Designing an antibody Fv against an SRPBCC family protein

The target, an SRPBCC family protein from Bacteroidota: MIAFEGPEVILGISKEDLKSEVQDLANIGKLLPEGAVKDFSSKGDKCSFKVKGGVSIHLEKDSENLHENVLIRMRTIVPTPVKFSLEVVATETENGCKCNVRSDADLNPFTRMMVEPALKSLFEEMSEGMKKRFPI

The starting Fv: VH: EVQLVESGGGLVQPGGSLRLSCAASGYTPYLVGDNWVRQAPGKGLEWVGRIALNNGATQYSGKFKGRFTISADTSKNTAYLQMNSLRAEDTAVYYCARVDFNYETETEVWGQGTLVTVSS VL: DIQMTQSPSSLSASVGDRVTITCRSSQSIDDDDDPKYLEWYQQKPGKAPKLLIYKVSTLQSGVPSRFSGSGSGTDFTLTISSLQPEDFATYYCFQLTYYSYTFGQGTKVEIK

Here is the predicted structure of the unmutated complex.
């Protein structure tokens, strides 16, 4: 497992309200800035989208054994060789919450070389999307 | 069916250069990585290096000390191994192996290899 | 670089025998709870290598269930539970940790 951390951001929404927001995967799609992904779709506990280069990512909600500050975790369904989790992590602050996106990835070093820059870029874009959607 | 074909092998003198090609049939999916592996006659396998076709990132075995360079032309679905300052110990069959990450399971395809002989 | 040492270098066995090949790394290649970066390849004379097992113990599609892999840390094993005539070949372990990719020297399996 290799851990990736997106930038930490300060949001103007409480941890509890943010948790409610991210349980609906359609709201995850709204965090993604225009142009960051294509063809976002969600149904139930699953979502999909295309990243730069046309690669389709399919994720499914994974609610087992969440740490207290993990608001939601999703895991890849496709592509199978590029396995990673996507977690929204937050702690309460006086006027909102402090939040970042993180991932644990089960990547061999070759697949890591292929996808790590794209994953980091995606997490940066999600952090910016959260700031835009939940301003102080 | 997708096939990998190595080419460009042959006889070369010590100190010479040679460029190997690894051409794949069909179209290239985005998430593809090509590895170069060699095998000296009667010896084991040795990893040379790899390239990620989606972003051009490369990694090499340190044994070659910058003598080998891997590149790709995605429009031709082809990876290249440029070998410089060749030595007798570089005599080997050179294989390419493609790992494709666009499917539900990881797939790996090998070419049949191309022989490089470094001799006076 | 991480060196991979296979044992034995060669062996002779009969059809139906259980065959065990070991691979030892010069340092641990399994630093986490889960990721294990070790593969096993089979190579027959005049042919390109064929992937048998990845992530230590996961069989590649189409590989017979008589093949199995195990191990952790520095010690890894490929087992053929009942050797078949088509299994005589040279077997390689391959580690693919960050910045270090190396094959073992190979183990030749010959049929008596």
């Amino acid at each position: 497992m290799i851990a990736f951390e997106g930038p930490e951001v300060i949001l103007g929404i409480s941890k509890e309200d943010l948790k409610s927001e991210v349980q609906d995967l359609a709201n995850i799609g709204k965090l993604l800035p225009e142009g960051a992904v294509k063809d976002f779709s969600s149904k139930g506990d699953k979502c999909s989208f295309k990243v730069k280069g046309g690669v389709s990512i399919h994720l499914e909600k994974d609610s087992e054994n969440l740490h207290e500050n993990v608001l939601i975790r999703m895991r890849t369904i496709v592509p199978t060789p590029v396995k990673f989790s996507l977690e929204v992590v937050a702690t309460e602050t006086e006027n909102g919450c402090k939040c970042n996106v993180r991932s644990d990835a089960d990547l061999n070093p070759f697949t890591r070389m292929m996808v790590e820059p794209a994953l980091k870029s995606l997490f940066e874009e999600m952090s910016e999307g959260m700031k835009k959607r939940f301003p102080i | 069916e997708v096939q990998l074909v190595e080419s460009g092998g042959g006889l070369v003198q010590p100190g010479g250069s040679l460029r190997l090609s690894c051409a794949a049939s069909g179209y290239t999916p985005y998430l593809v990585g090509d590895n170069w592996v060699r095998q000296a006659p009667g010896k084991g396998l040795e990893w040379v290096g790899r390239i990620a076709l989606n972003n051009g990132a490369t990694q090499y075995s340190g044994k070659f000390k910058g003598r080998f360079t891997i590149s790709a032309d995605t429009s031709k679905n082809t990876a290249y191994l440029q070998m410089n300052s060749l030595r007798a110990e570089d005599t080997a069959v050179y294989y390419c192996a493609r790992v494709d990450f666009n499917y539900e399971t990881e797939t790996e395809v090998w070419g049949q290899g191309t022989l490089v002989t470094v001799s006076s | 670089d991480i060196q991979m040492t296979q044992s034995p270098s060669s062996l002779s066995a009969s059809v139906g025998d259980r065959v065990t090949i070991t691979c030892r790394s010069s340092q641990s290649i399994d630093d986490d709870d889960d990721p294990k970066y070790l593969e096993w390849y089979q190579q027959k004379p005049g042919k390109a290598p064929k992937l048998l097992i990845y992530k230590v113990s996961t069989l590649q599609s189409g590989v017979p269930s008589r093949f199995s892999g195990s191990g952790s840390g520095t010690d890894f094993t490929l087992t053929i539970s009942s050797l078949q005539p088509e299994d005589f070949a040279t077997y390689y372990c391959f580690q693919l940790t960050y910045y270090s990719y190396t094959f073992g020297q190979g183990t030749k399996v010959e049929i008596k």

The site centered on a helical stretch of the target, Pro109 to Pro117, with the hydrophobic side chains of Phe110, Met113 and Met114. Beside it lay a loop, Asp106 to Asn108, and patches around Val55 and Pro81. The antibody's heavy chain (HC) initially covered the methionines and both patches, while its light chain (LC) met the loop and the start of the helix.

Binder residues carry HC or LC, and all others are the target's. Numbering is sequential along each chain. The structures were computed rather than measured, so every effect on binding should be read as a prediction.

1. HC A57L was predicted to strengthen binding. In CDR-H2, the alanine had rested against Met113, and leucine kept that partner. Its longer hydrophobic side chain probably covered the methionine more fully. Elsewhere, LC Asp34 no longer sat close to the like-charged Asp106. The swap entered the baseline, the best design so far and the parent of the next trial.

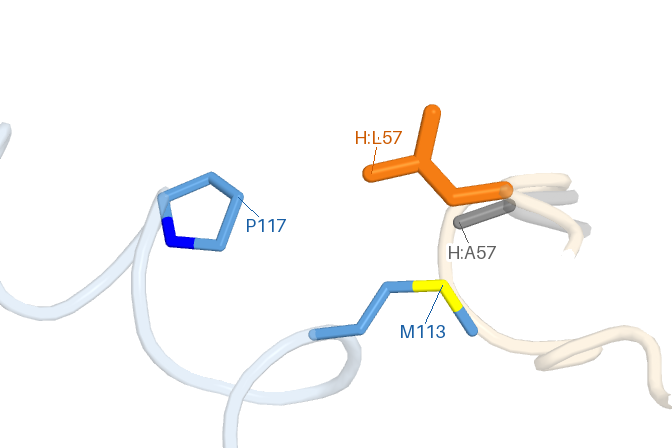
HC A57L is shown with the old side chain in gray, the new one in orange, and target Met113 and Pro117 in blue. Dashes in these pictures mark polar contacts in a single prediction; only those that persist from model to model count as bonds in the text.

2. For LC P35L + LC T97I, the predicted effect was negative. LC Pro35 in CDR-L1 had leaned on Asp106, while LC Thr97 in CDR-L3 only grazed Pro109. The variant could not be placed reliably on the target, so its contacts offered no explanation, and neither swap could be blamed alone. Both were dropped.

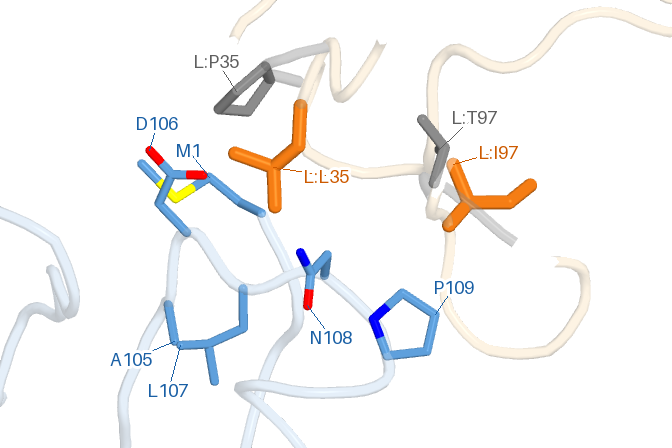
LC P35L + LC T97I are overlaid on the earlier pose, near target Asp106, Asn108 and Pro109.

3. HC L57I + LC Y99R was predicted to weaken binding. Isoleucine still touched Met113, and LC position 99 in CDR-L3 had no lasting partner before or after. HC Tyr103 even gained a contact with Val78. Branching nearer the backbone may have fitted the methionine less well, or the added charge may have been costly, but the contacts did not settle this. The baseline stood.

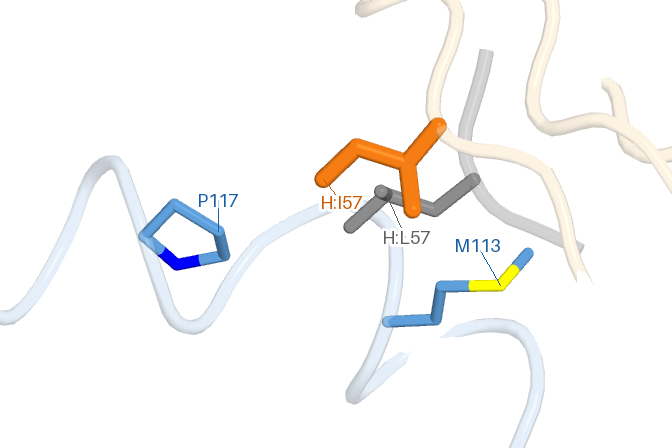
HC L57I appears beside target Met113 and Pro117.

4. HC V32L had a strongly negative predicted effect and was discarded. This CDR-H1 valine had only brushed Met114, and with leucine the model found no dependable binding arrangement. Such a large response to one extra carbon suggested a tight space, perhaps one that shaped the loop.

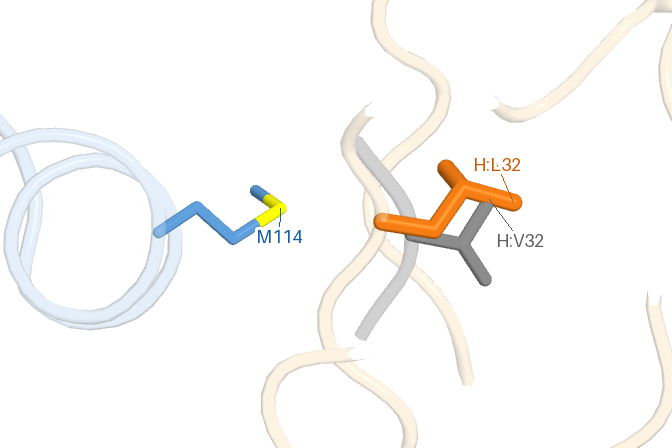
HC V32L is drawn with target Met114.

5. Binding was predicted to weaken with HC Q59F + LC Y101V. HC Gln59 in CDR-H2 had lain at the edge of Met113, while LC Tyr101 in CDR-L3 had pressed against Pro109 and hydrogen-bonded to the Phe110 backbone. Valine's side chain cannot make that bond, and phenylalanine added bulk near the helix. With the variant's placement uncertain, the cause stayed open. Neither swap was kept.

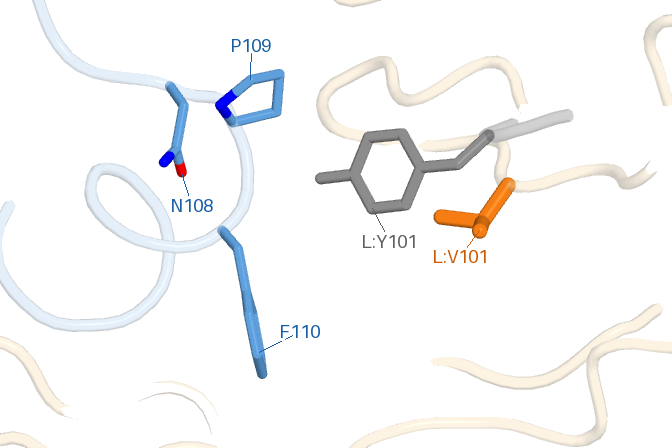
LC Y101V is shown near target Asn108, Pro109 and Phe110.

6. The predicted effect of LC P35Y was negative. Where proline had touched Asp106, tyrosine spread across Leu107, Asn108 and Pro109 and hydrogen-bonded to the Asn108 backbone. LC Tyr98 also gained contact with Pro109. However, LC Tyr37 lost its hydrogen bond to the Leu107 backbone. Proline may have held CDR-L1 in a shape worth more than the added contacts, which would also fit trial 2. It stayed in the baseline.

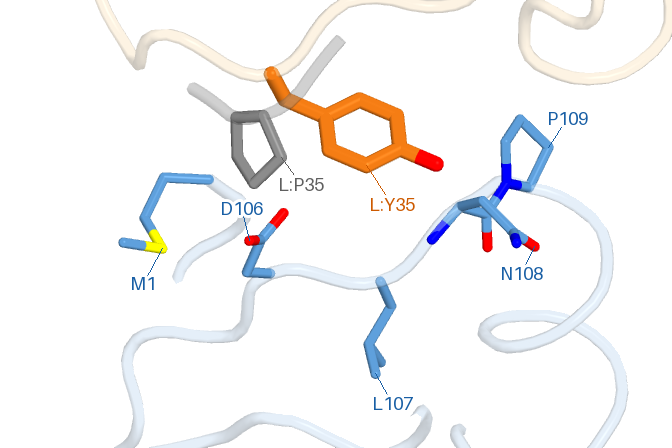
LC P35Y appears with target Met1 and Asp106 through Pro109.

7. HC F101V + HC T105E was predicted to strengthen binding greatly. Both sat in CDR-H3. The phenylalanine had contacted Pro81, Phe110, Thr111 and Met114, whereas valine kept only Pro81. The glutamate, like the threonine, merely skimmed Pro81. Around them, HC Val99 reached Met114, and HC Tyr103 gained packing against Val78 and a backbone-to-backbone hydrogen bond with Thr80, although LC Tyr101 lost its bond to Phe110. Removing the bulky ring may have let the loop settle closer, but neither swap was tested alone. Both were carried forward.

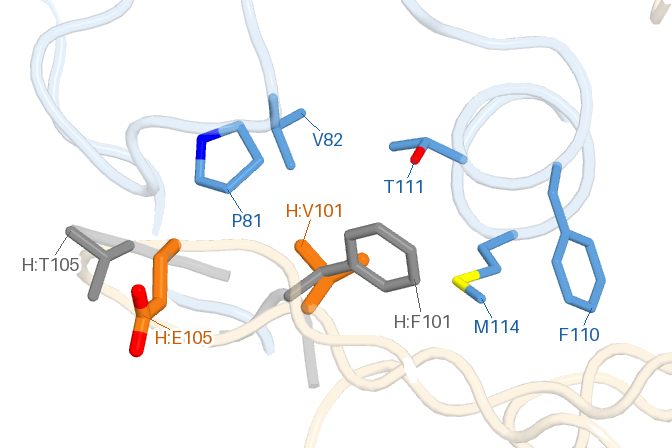
HC F101V + HC T105E are drawn with target Pro81, Phe110, Thr111 and Met114.

8. LC Y98R left predicted binding about unchanged. Like the tyrosine, this CDR-L3 arginine lay against Arg112. It formed a salt bridge with Glu116 but also brought positive charge near Arg112 and Lys120, so attraction and repulsion plausibly canceled. LC Tyr101 regained its bond to the Phe110 backbone. The swap was not adopted.

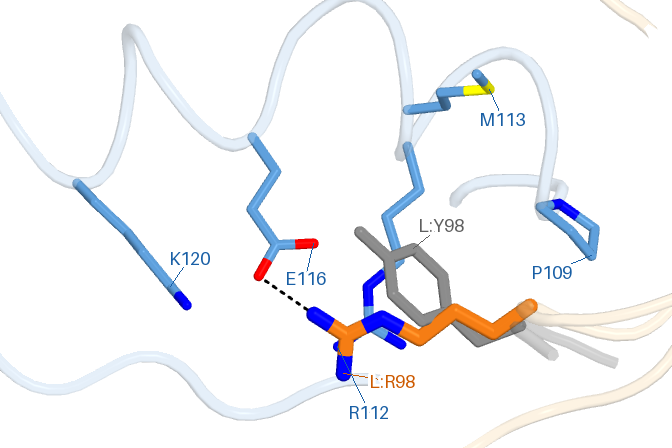
LC Y98R is shown among target Arg112, Glu116 and Lys120.

9. HC N102D was predicted to weaken binding and was set aside. Asparagine and aspartate made the same marginal contact with Pro79 and Pro81, so the contacts did not explain the loss. A new negative charge may have disturbed CDR-H3, which already held several glutamates.

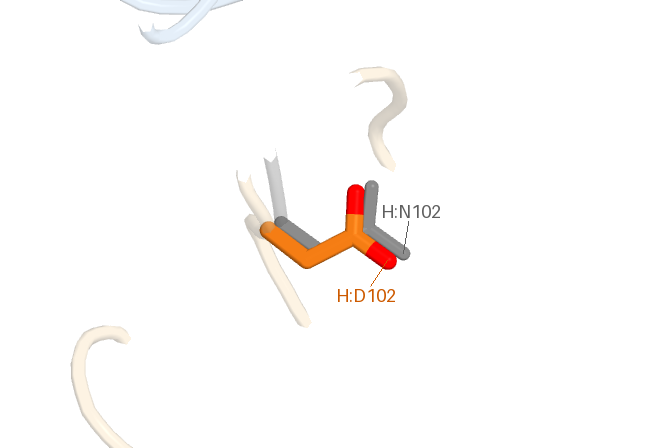
HC N102D is shown with no target residue near enough to draw.

10. For HC P29S, the predicted effect was positive. Neither residue at this CDR-H1 position touched the target consistently, and the only contact change, HC Tyr103 leaving Val78, did not account for a gain. Serine may have relaxed the backbone leading into HC Tyr30 and HC Leu31. The swap joined the baseline.

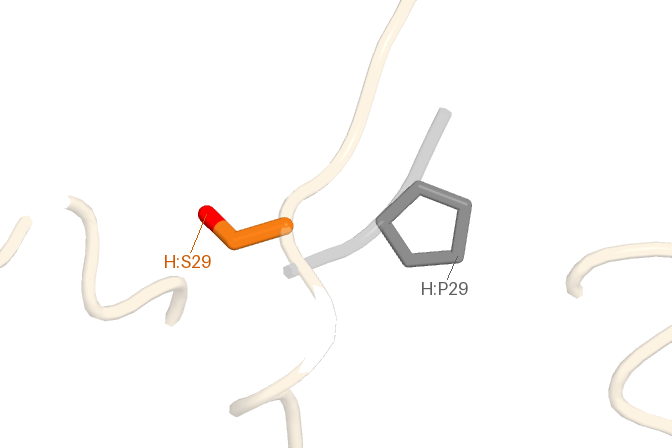
HC P29S appears without any target residue in drawing range.

11. HC N102P was predicted to weaken binding sharply. The asparagine had hardly touched Pro79 and Pro81, yet the proline variant had no trustworthy placement. Proline restricts the backbone and removes its amide hydrogen, so it may have distorted CDR-H3 next to HC Tyr103. Asparagine was retained.

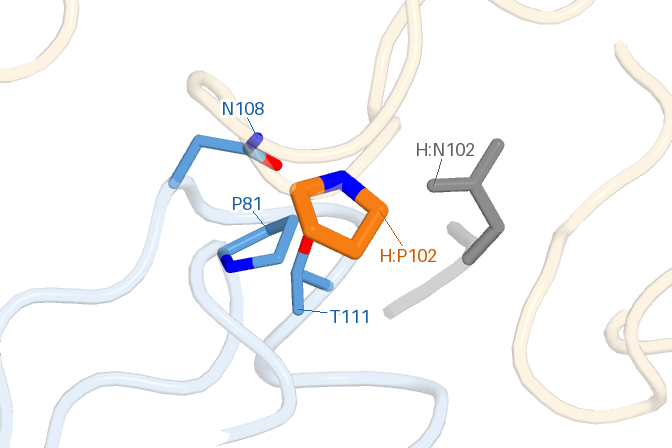
HC N102P is overlaid on the earlier pose, near target Pro81, Asn108 and Thr111.

12. The predicted effect of LC L96F was neutral. Leucine in CDR-L3 had contacted Pro109, and phenylalanine reached Asn108 as well. Laying a hydrophobic ring against that polar residue apparently added little, and the baseline kept leucine.

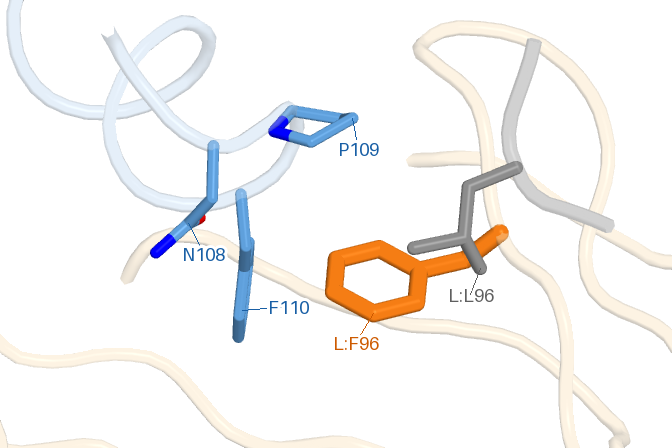
LC L96F is drawn beside target Asn108, Pro109 and Phe110.

13. LC Y37K had a large negative predicted effect. This CDR-L1 tyrosine had lain along Leu107, Asn108 and Pro109 while hydrogen-bonding to the Leu107 backbone. The lysine variant could not be positioned with confidence. A flexible, charged chain probably could not replace a flat ring with a well-placed hydroxyl. The swap was rejected.

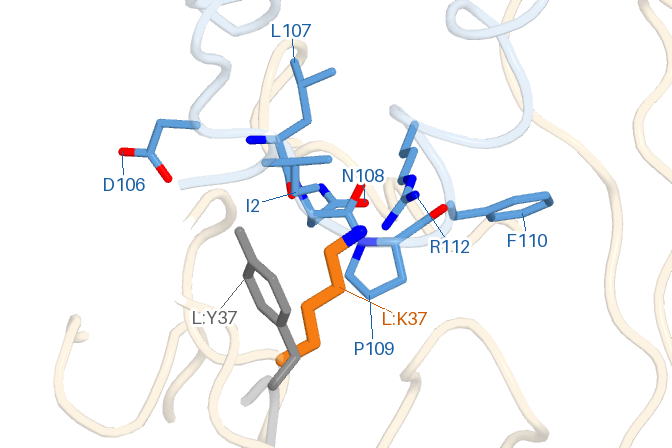
LC Y37K is overlaid on the earlier pose, beside target Asp106 through Phe110.

14. LC Y101S was predicted to strengthen binding and was kept. The tyrosine had lost its Phe110 bond in trial 7 and by now had no stable target contact. Serine had none either, but HC Tyr103 returned to Val78. Removing an idle ring may have given neighboring loops room. The valine in trial 5 was no direct comparison, since it came with a second swap and replaced a tyrosine that was still engaged.

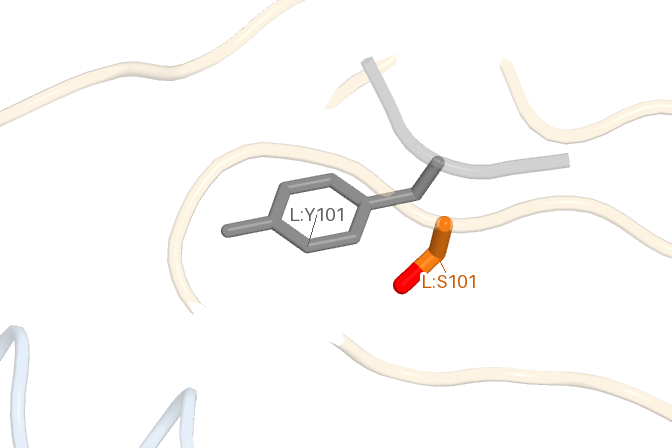
LC Y101S is shown with no target residue close enough to include.

The best design combined HC P29S + HC A57L + HC F101V + HC T105E + LC Y101S. It was predicted to bind far more strongly than the starting Fv, with a confidently modeled interface.

Its sequence: VH: EVQLVESGGGLVQPGGSLRLSCAASGYTSYLVGDNWVRQAPGKGLEWVGRIALNNGLTQYSGKFKGRFTISADTSKNTAYLQMNSLRAEDTAVYYCARVDVNYEEETEVWGQGTLVTVSS VL: DIQMTQSPSSLSASVGDRVTITCRSSQSIDDDDDPKYLEWYQQKPGKAPKLLIYKVSTLQSGVPSRFSGSGSGTDFTLTISSLQPEDFATYYCFQLTYYSSTFGQGTKVEIK

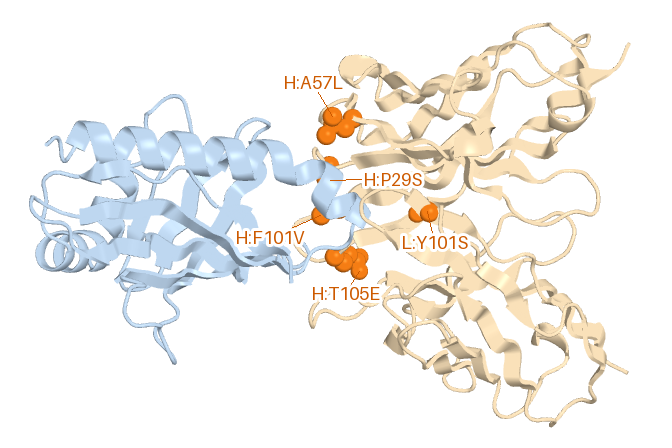
The whole final complex shows the target in pale blue, the binder in pale orange, and side chains changed from the start as orange spheres.

Against this target, the predictions favored hydrophobic cover for Met113 and Met114, supplied by HC Leu31, HC Ala52, HC Leu57, HC Val99 and HC Val101, with HC Asn54 and HC Asn55 hydrogen-bonding to the helix backbone. In CDR-H3 they favored compact HC Val101 together with HC Glu105, leaving HC Tyr103 along Val78 to Thr80 and HC Glu106 bonded to Asn108 and Thr111. The preferred light chain offered aromatic LC Tyr37 to Leu107 through Pro109 and positive LC Lys55 to Asp106. Away from direct contact, serine was favored at HC position 29 and, once its tyrosine had disengaged, at LC position 101.

The predictions argued against enlarging HC Val32, putting aspartate or proline in place of HC Asn102, replacing LC Pro35 with a bulky residue, or trading LC Tyr37 for lysine. An extra contact or salt bridge alone was no assurance of stronger predicted binding.